The starting design is a nanobody, modelled with its CDR2 loop and neighbouring framework against a largely helical site on a DUF1127 domain-containing protein from Paracoccaceae.

Target sequence: MGTFTLTNPATAHHSAPWLTDIMTRFNRYRLYRQTYNELSALDARQLDDLGLTRSMLKRVAYQAAYDAA

Starting nanobody: QVQLVESGGGLVQPGGSLRLSCAASGIILPNSGSGWYRQAPGKQRELVARSAVGGLELYADSVKGRFTISRDNDKSTVYLQMNSLKPEDTAVYYCNIIENLGGYGGRRESWGQGTQVTVSS

Numbering is sequential along each chain, not an antibody scheme. In CDR2, R50 rests on target L42, V53 on target E38, L56 on target A64, and L58 on target L50 and L52. Framework Y37, R45 and L47 hydrogen-bond to target Q46, R45 and D49, respectively. All structures and binding effects here are computed estimates that only experiments could confirm. Replacements are always in the binder.

Round 1 tries A52R+V53N+L56I, where A52 grazes target T35 and E38, V53 meets target E38, and L56 meets target A64. With these introduced, the predicted verdict is severe impairment. No reliable pose emerges. Arginine may crowd the site, but any of the three could be responsible.

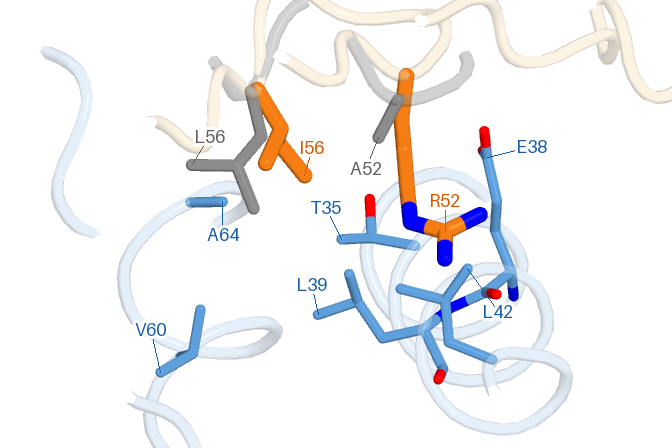
L56I and A52R laid onto the earlier pose near target T35, E38 and A64, with old side chains gray, new ones orange and target residues blue. Only one of the repeated predictions is pictured each time, with dashes for its possible hydrogen bonds; the description keeps to bonds found in a majority of the models.

Round 2 makes G33H at a CDR1 glycine that brushes target E38. What this does to predicted binding is weaken it greatly. The binder finds no dependable placement, perhaps because a rigid ring fits poorly here.

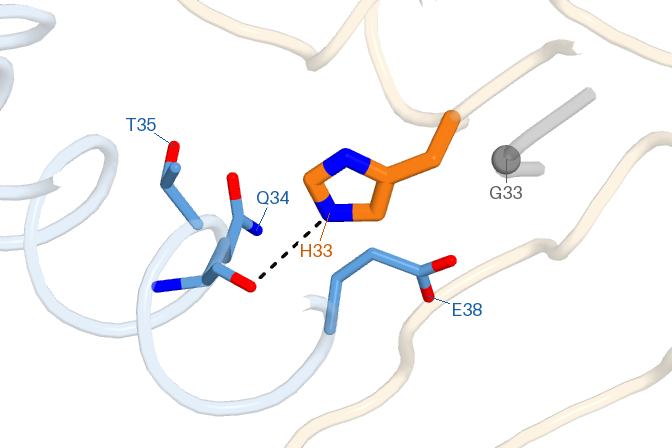
G33H near target Q34, T35 and E38.

Round 3 pairs A52L+R107Q. A52 only skims target T35 and E38, and R107 in CDR3 has no stable partner. Provided both are present, the modelled hold tightens, making this the current lead. Binder L52 packs against target E38 and L39, and V53 reaches target Q34, though R50 leaves target L42. Better filling probably helps, but R107Q may contribute.

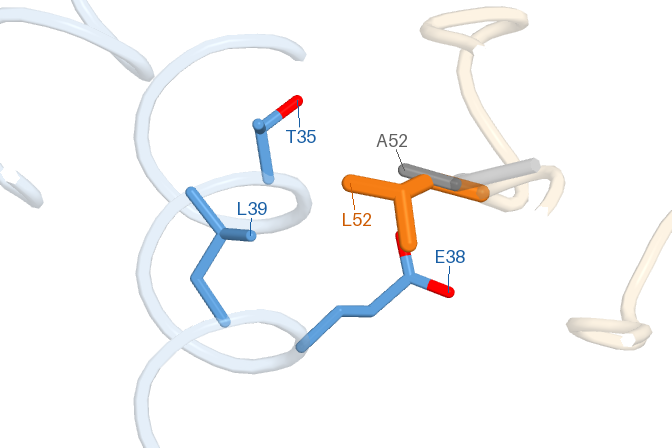
A52L beside target T35, E38 and L39.

Round 4 tests L58S+Y59F, at residues that respectively press on and graze target L50. Afterwards, the binder shows a large predicted loss of affinity relative to the current lead. No pose is trustworthy. Serine plausibly gives up needed hydrophobic contact, although the lost tyrosine hydroxyl could also matter.

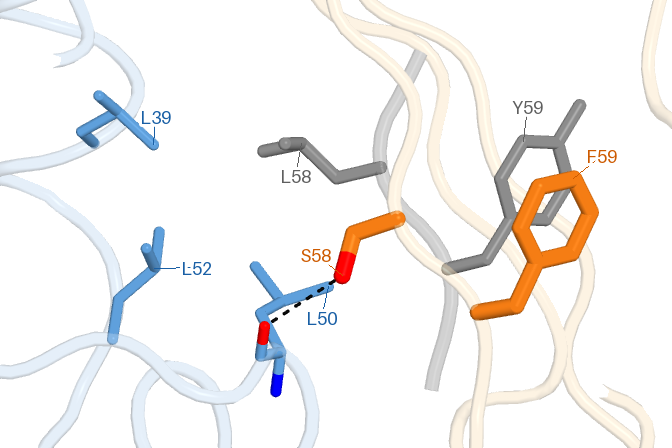
L58S and Y59F near target L39, L50 and L52.

Round 5 brings S32Y+L52A. S32 has no lasting contact, while binder L52 lies against target E38 and L39. Under this pair, computed affinity moves downward. Y32 finds no partner, and A52 again only skims the surface. Binder L47 and R50 gain target L42, while L47 loses its packing on target D49. The result suggests alanine underfills position 52.

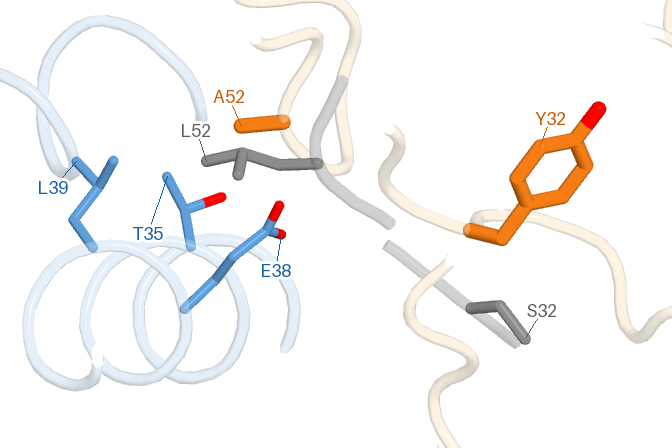
L52A and S32Y, with target T35, E38 and L39.

Round 6 makes N31D, at a CDR1 residue without a regular partner. The variant is predicted to behave about like the current lead and is not kept. D31 also makes no stable contact, so its charge probably matters little.

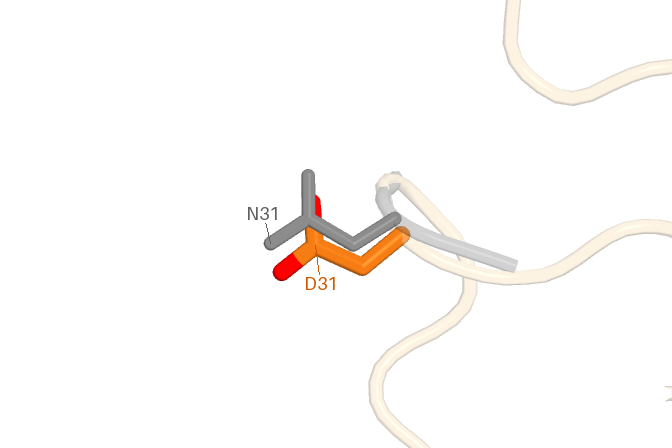
N31D, with no target residue close enough to draw.

Round 7 combines L52K+V53Y+N100T. Binder L52 contacts target E38 and L39, V53 contacts target Q34 and E38, and N100 brushes target Q34. If these go in, the computed verdict is major impairment. No credible pose remains. Lysine might be expected to pair with the glutamate, but its length or the tyrosine's bulk may interfere.

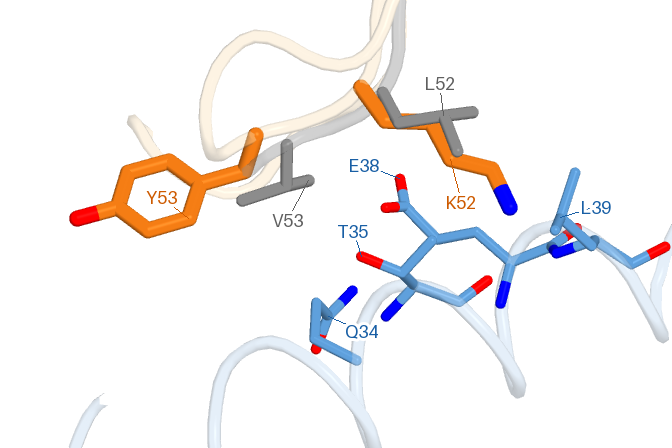
V53Y and L52K laid onto the earlier pose near target Q34, E38 and L39.

Round 8 tries V53I+N100K+G103A. V53 rests on target Q34 and E38, N100 grazes target Q34, and G103 has no consistent contact. Their predicted effect on binding is to strengthen it, and all three enter the current lead. I53 keeps valine's packing and backbone hydrogen bond to target E38, K100 hydrogen-bonds to target Q34, and A103 stays unengaged. Lysine's reach and isoleucine's extra carbon could both help.

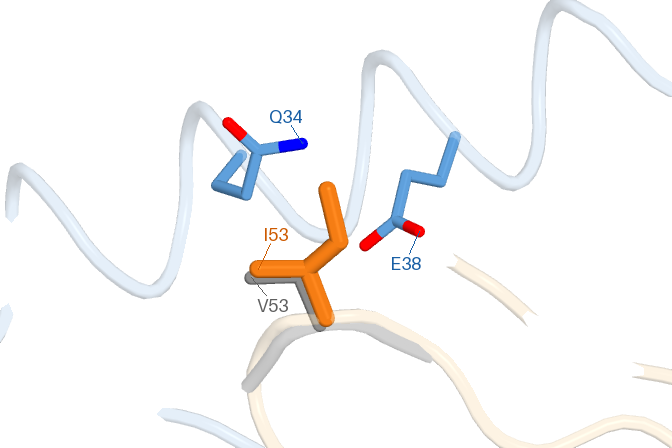
V53I beside target Q34 and E38.

Round 9 pairs L52H+G54N. Binder L52 sits on target E38 and L39, and G54 lightly touches target L31 and E38. With both present, the modelled hold loosens drastically. The pose becomes uncertain: histidine may fit badly, or position 54 may need glycine's small size and flexibility.

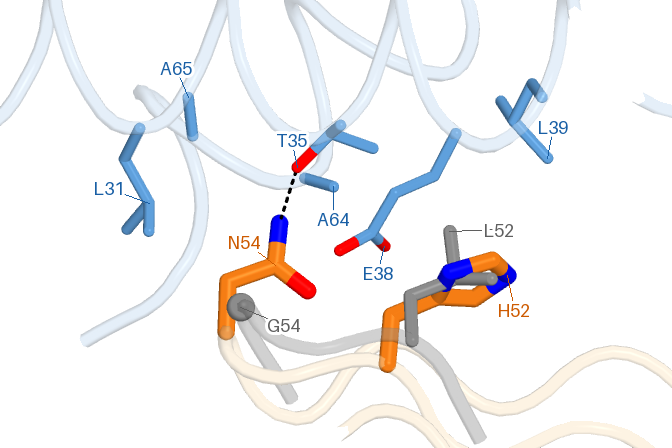
L52H and G54N near target L31, T35, E38 and L39.

Round 10 tests L56F+L58Y, at leucines covering target A64 and L50, respectively. After these replacements, the binder shows a predicted loss of affinity. Both rings keep those partners, but the pose shifts, and Y37 trades its hydrogen bond to target Q46 for bonds to target R45 and D49. The added bulk probably displaces the binder.

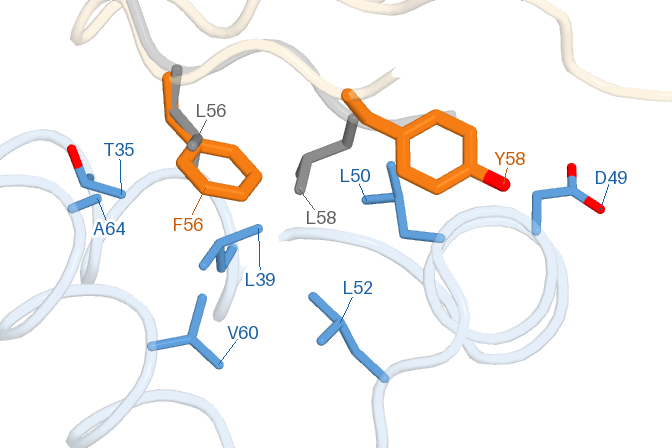
L56F and L58Y near target L50, L52, V60 and A64.

Round 11 makes L52T alone, changing the leucine against target E38 and L39. Under this replacement, predicted affinity moves upward, and the variant becomes the current lead. T52 keeps target E38 and gives up target L39, while R50 regains target L42. A compact, branched side chain seems to fill enough space while letting its neighbour settle.

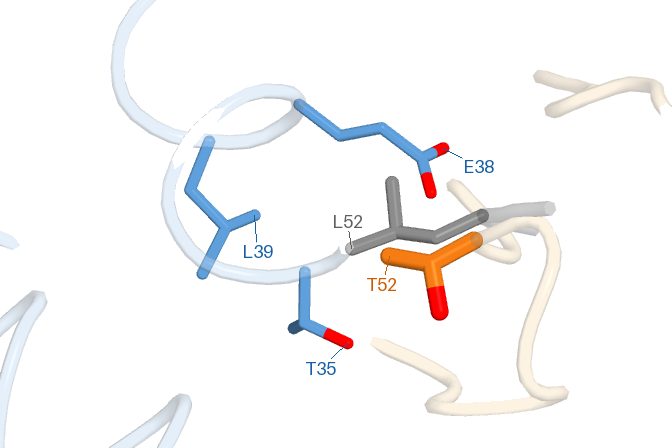
L52T beside target T35, E38 and L39.

Round 12 combines G33Q+R50N+I53V. G33 skims target E38, R50 lies on target L42, and I53 lies on target Q34 and E38. In the model, this variant behaves as a compromised binder. Q33 packs against target E38 and hydrogen-bonds to its backbone, and V53 retains isoleucine's partners. However, N50 makes only glancing contacts, and Y37 and T52 lose packing. These losses apparently outweigh the new bond.

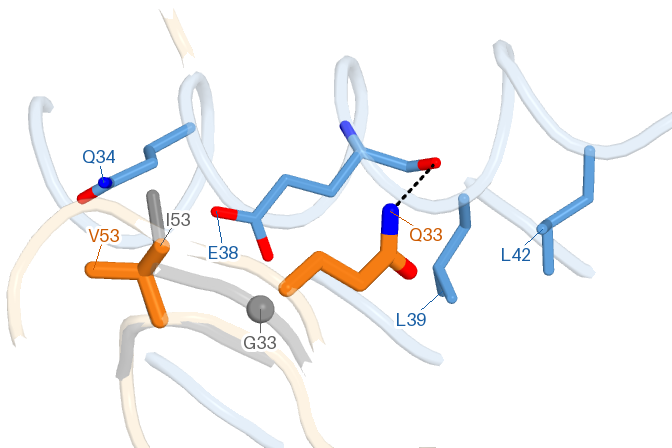
I53V and G33Q near target Q34, E38 and L42.

Round 13 tries I53V+L56I+Y59T, where I53 meets target Q34 and E38, L56 meets target A64, and Y59 grazes target L50. If these are introduced, the predicted verdict is heavy impairment. V53 loses target Q34, the other two keep their partners, and binder D61 gains a backbone hydrogen bond to target D49. These modest changes do not explain so large a drop.

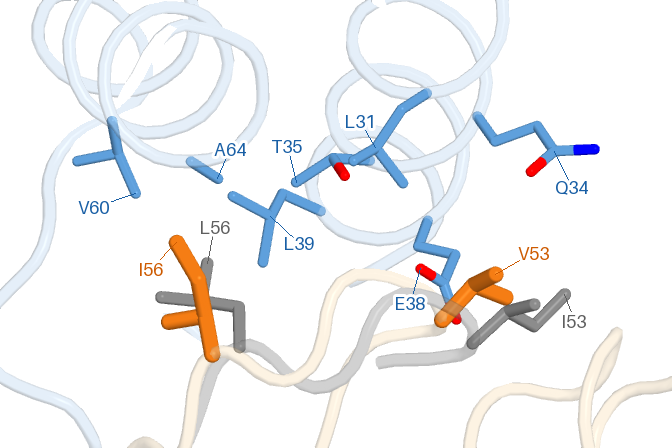
I53V and L56I near target Q34, E38, V60 and A64.

Round 14 pairs L58K+Y59S. L58 covers target L50 and L52, while Y59 brushes target L50. What the pair does to computed binding is weaken it sharply. K58 still reaches both leucines, S59 grazes target D49 and L50, and the D61 backbone bond reappears. Placing a charge against leucines is probably costly, though removing the tyrosine may be too.

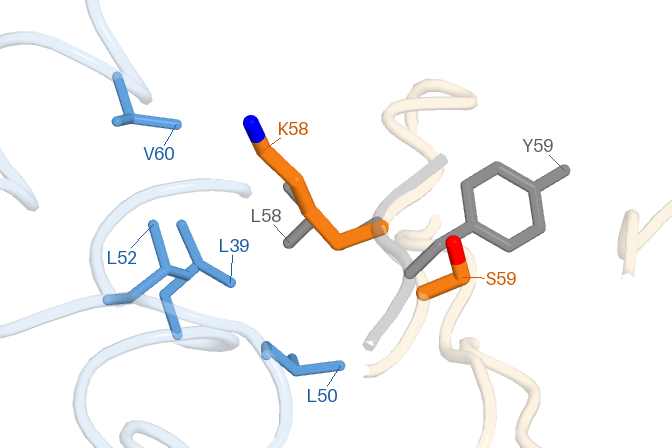
L58K and Y59S near target L39, L50 and L52.

Round 15 brings I53V+G54Y+L56E. I53 contacts target Q34 and E38, G54 skims target L31 and E38, and L56 contacts target A64. With all three present, the predicted hold loosens greatly. No convincing pose is found. Tyrosine may crowd the helix, and glutamate is a poor match for a nonpolar alanine.

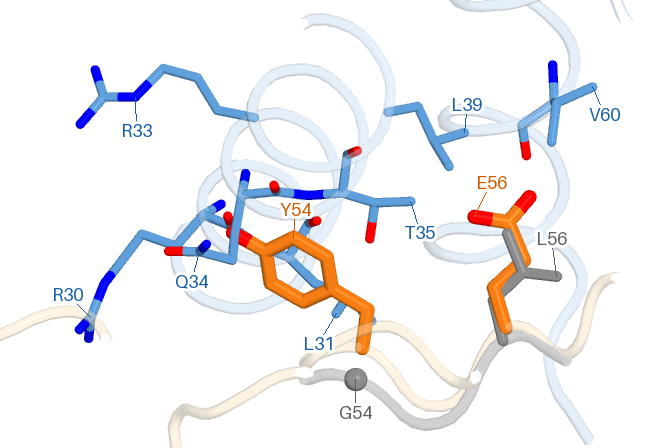
G54Y and L56E laid onto the earlier pose near target L31, Q34, T35 and V60.

Round 16 makes T52G, at the threonine packed against target E38. After it, the binder shows a steep loss of predicted affinity. G52 hardly reaches that glutamate, while I53 loses target Q34 and Y37 loses its packing on target Q46. Removing the side chain likely leaves a gap and slackens the loop.

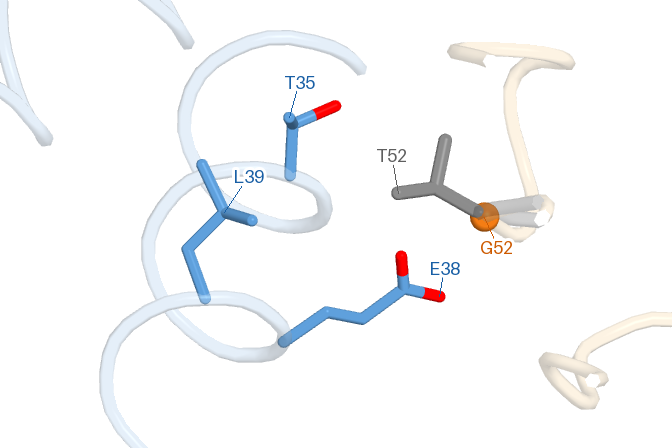
T52G beside target T35, E38 and L39.

Round 17 makes L56P, at the leucine on target A64. Under it, computed affinity moves far downward. P56 touches target T35 as well as A64, and G54 gains a backbone hydrogen bond to target E38, but Y37 loses its packing on target Q46. Proline's constrained backbone may distort CDR2 despite the added contacts.

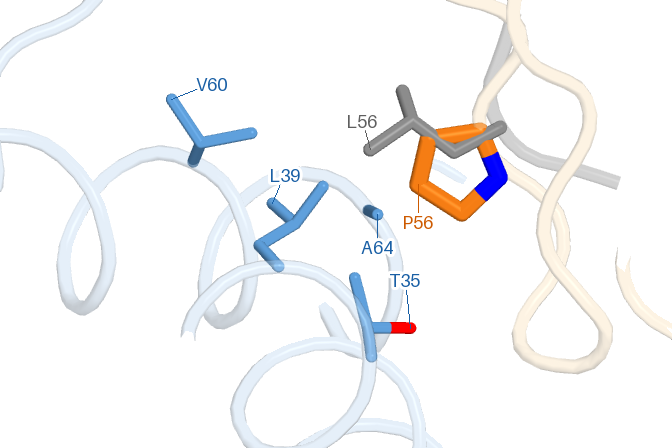
L56P near target T35, V60 and A64.

The best design is the lead from round 11, predicted to bind far better than the start, with a confidently modelled interface. It carries A52T+V53I+N100K+G103A+R107Q.

Final nanobody: QVQLVESGGGLVQPGGSLRLSCAASGIILPNSGSGWYRQAPGKQRELVARSTIGGLELYADSVKGRFTISRDNDKSTVYLQMNSLKPEDTAVYYCNIIEKLGAYGGQRESWGQGTQVTVSS

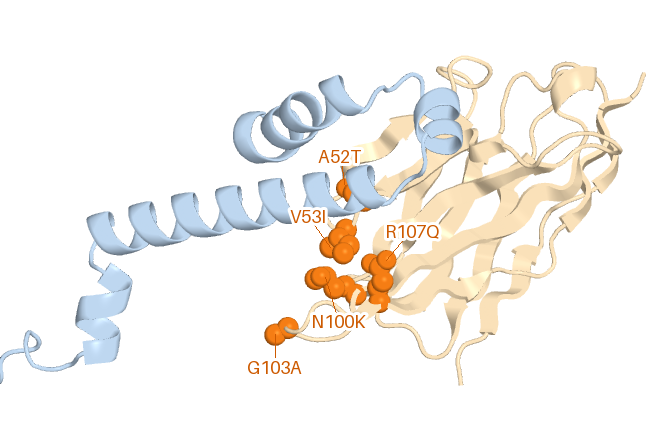
The final complex, with the target pale blue, the binder pale orange and side chains differing from the start as orange spheres.

The predictions favor a closely fitted CDR2. Position 52 does best with compact threonine against target E38, ahead of leucine, while glycine and probably alanine are too small. Isoleucine at 53 suits target Q34 and E38, though its benefit is never separated from that of K100 and A103. The models also favor keeping R50 on target L42, L56 on target A64, and L58 on target L50 and L52. The framework supplies the rest: Y37 bonds to target Q46, Q44 bonds to target R45, and L47 packs on target Q46, D49 and L50.

The clearest things to avoid are histidine at 33, glycine at 52 and proline at 56. Positive or ring-bearing side chains at 52, charges or aromatics at 56 and 58, and replacements of G54 or Y59 also fare poorly in prediction, but only in combinations, so those warnings are less certain.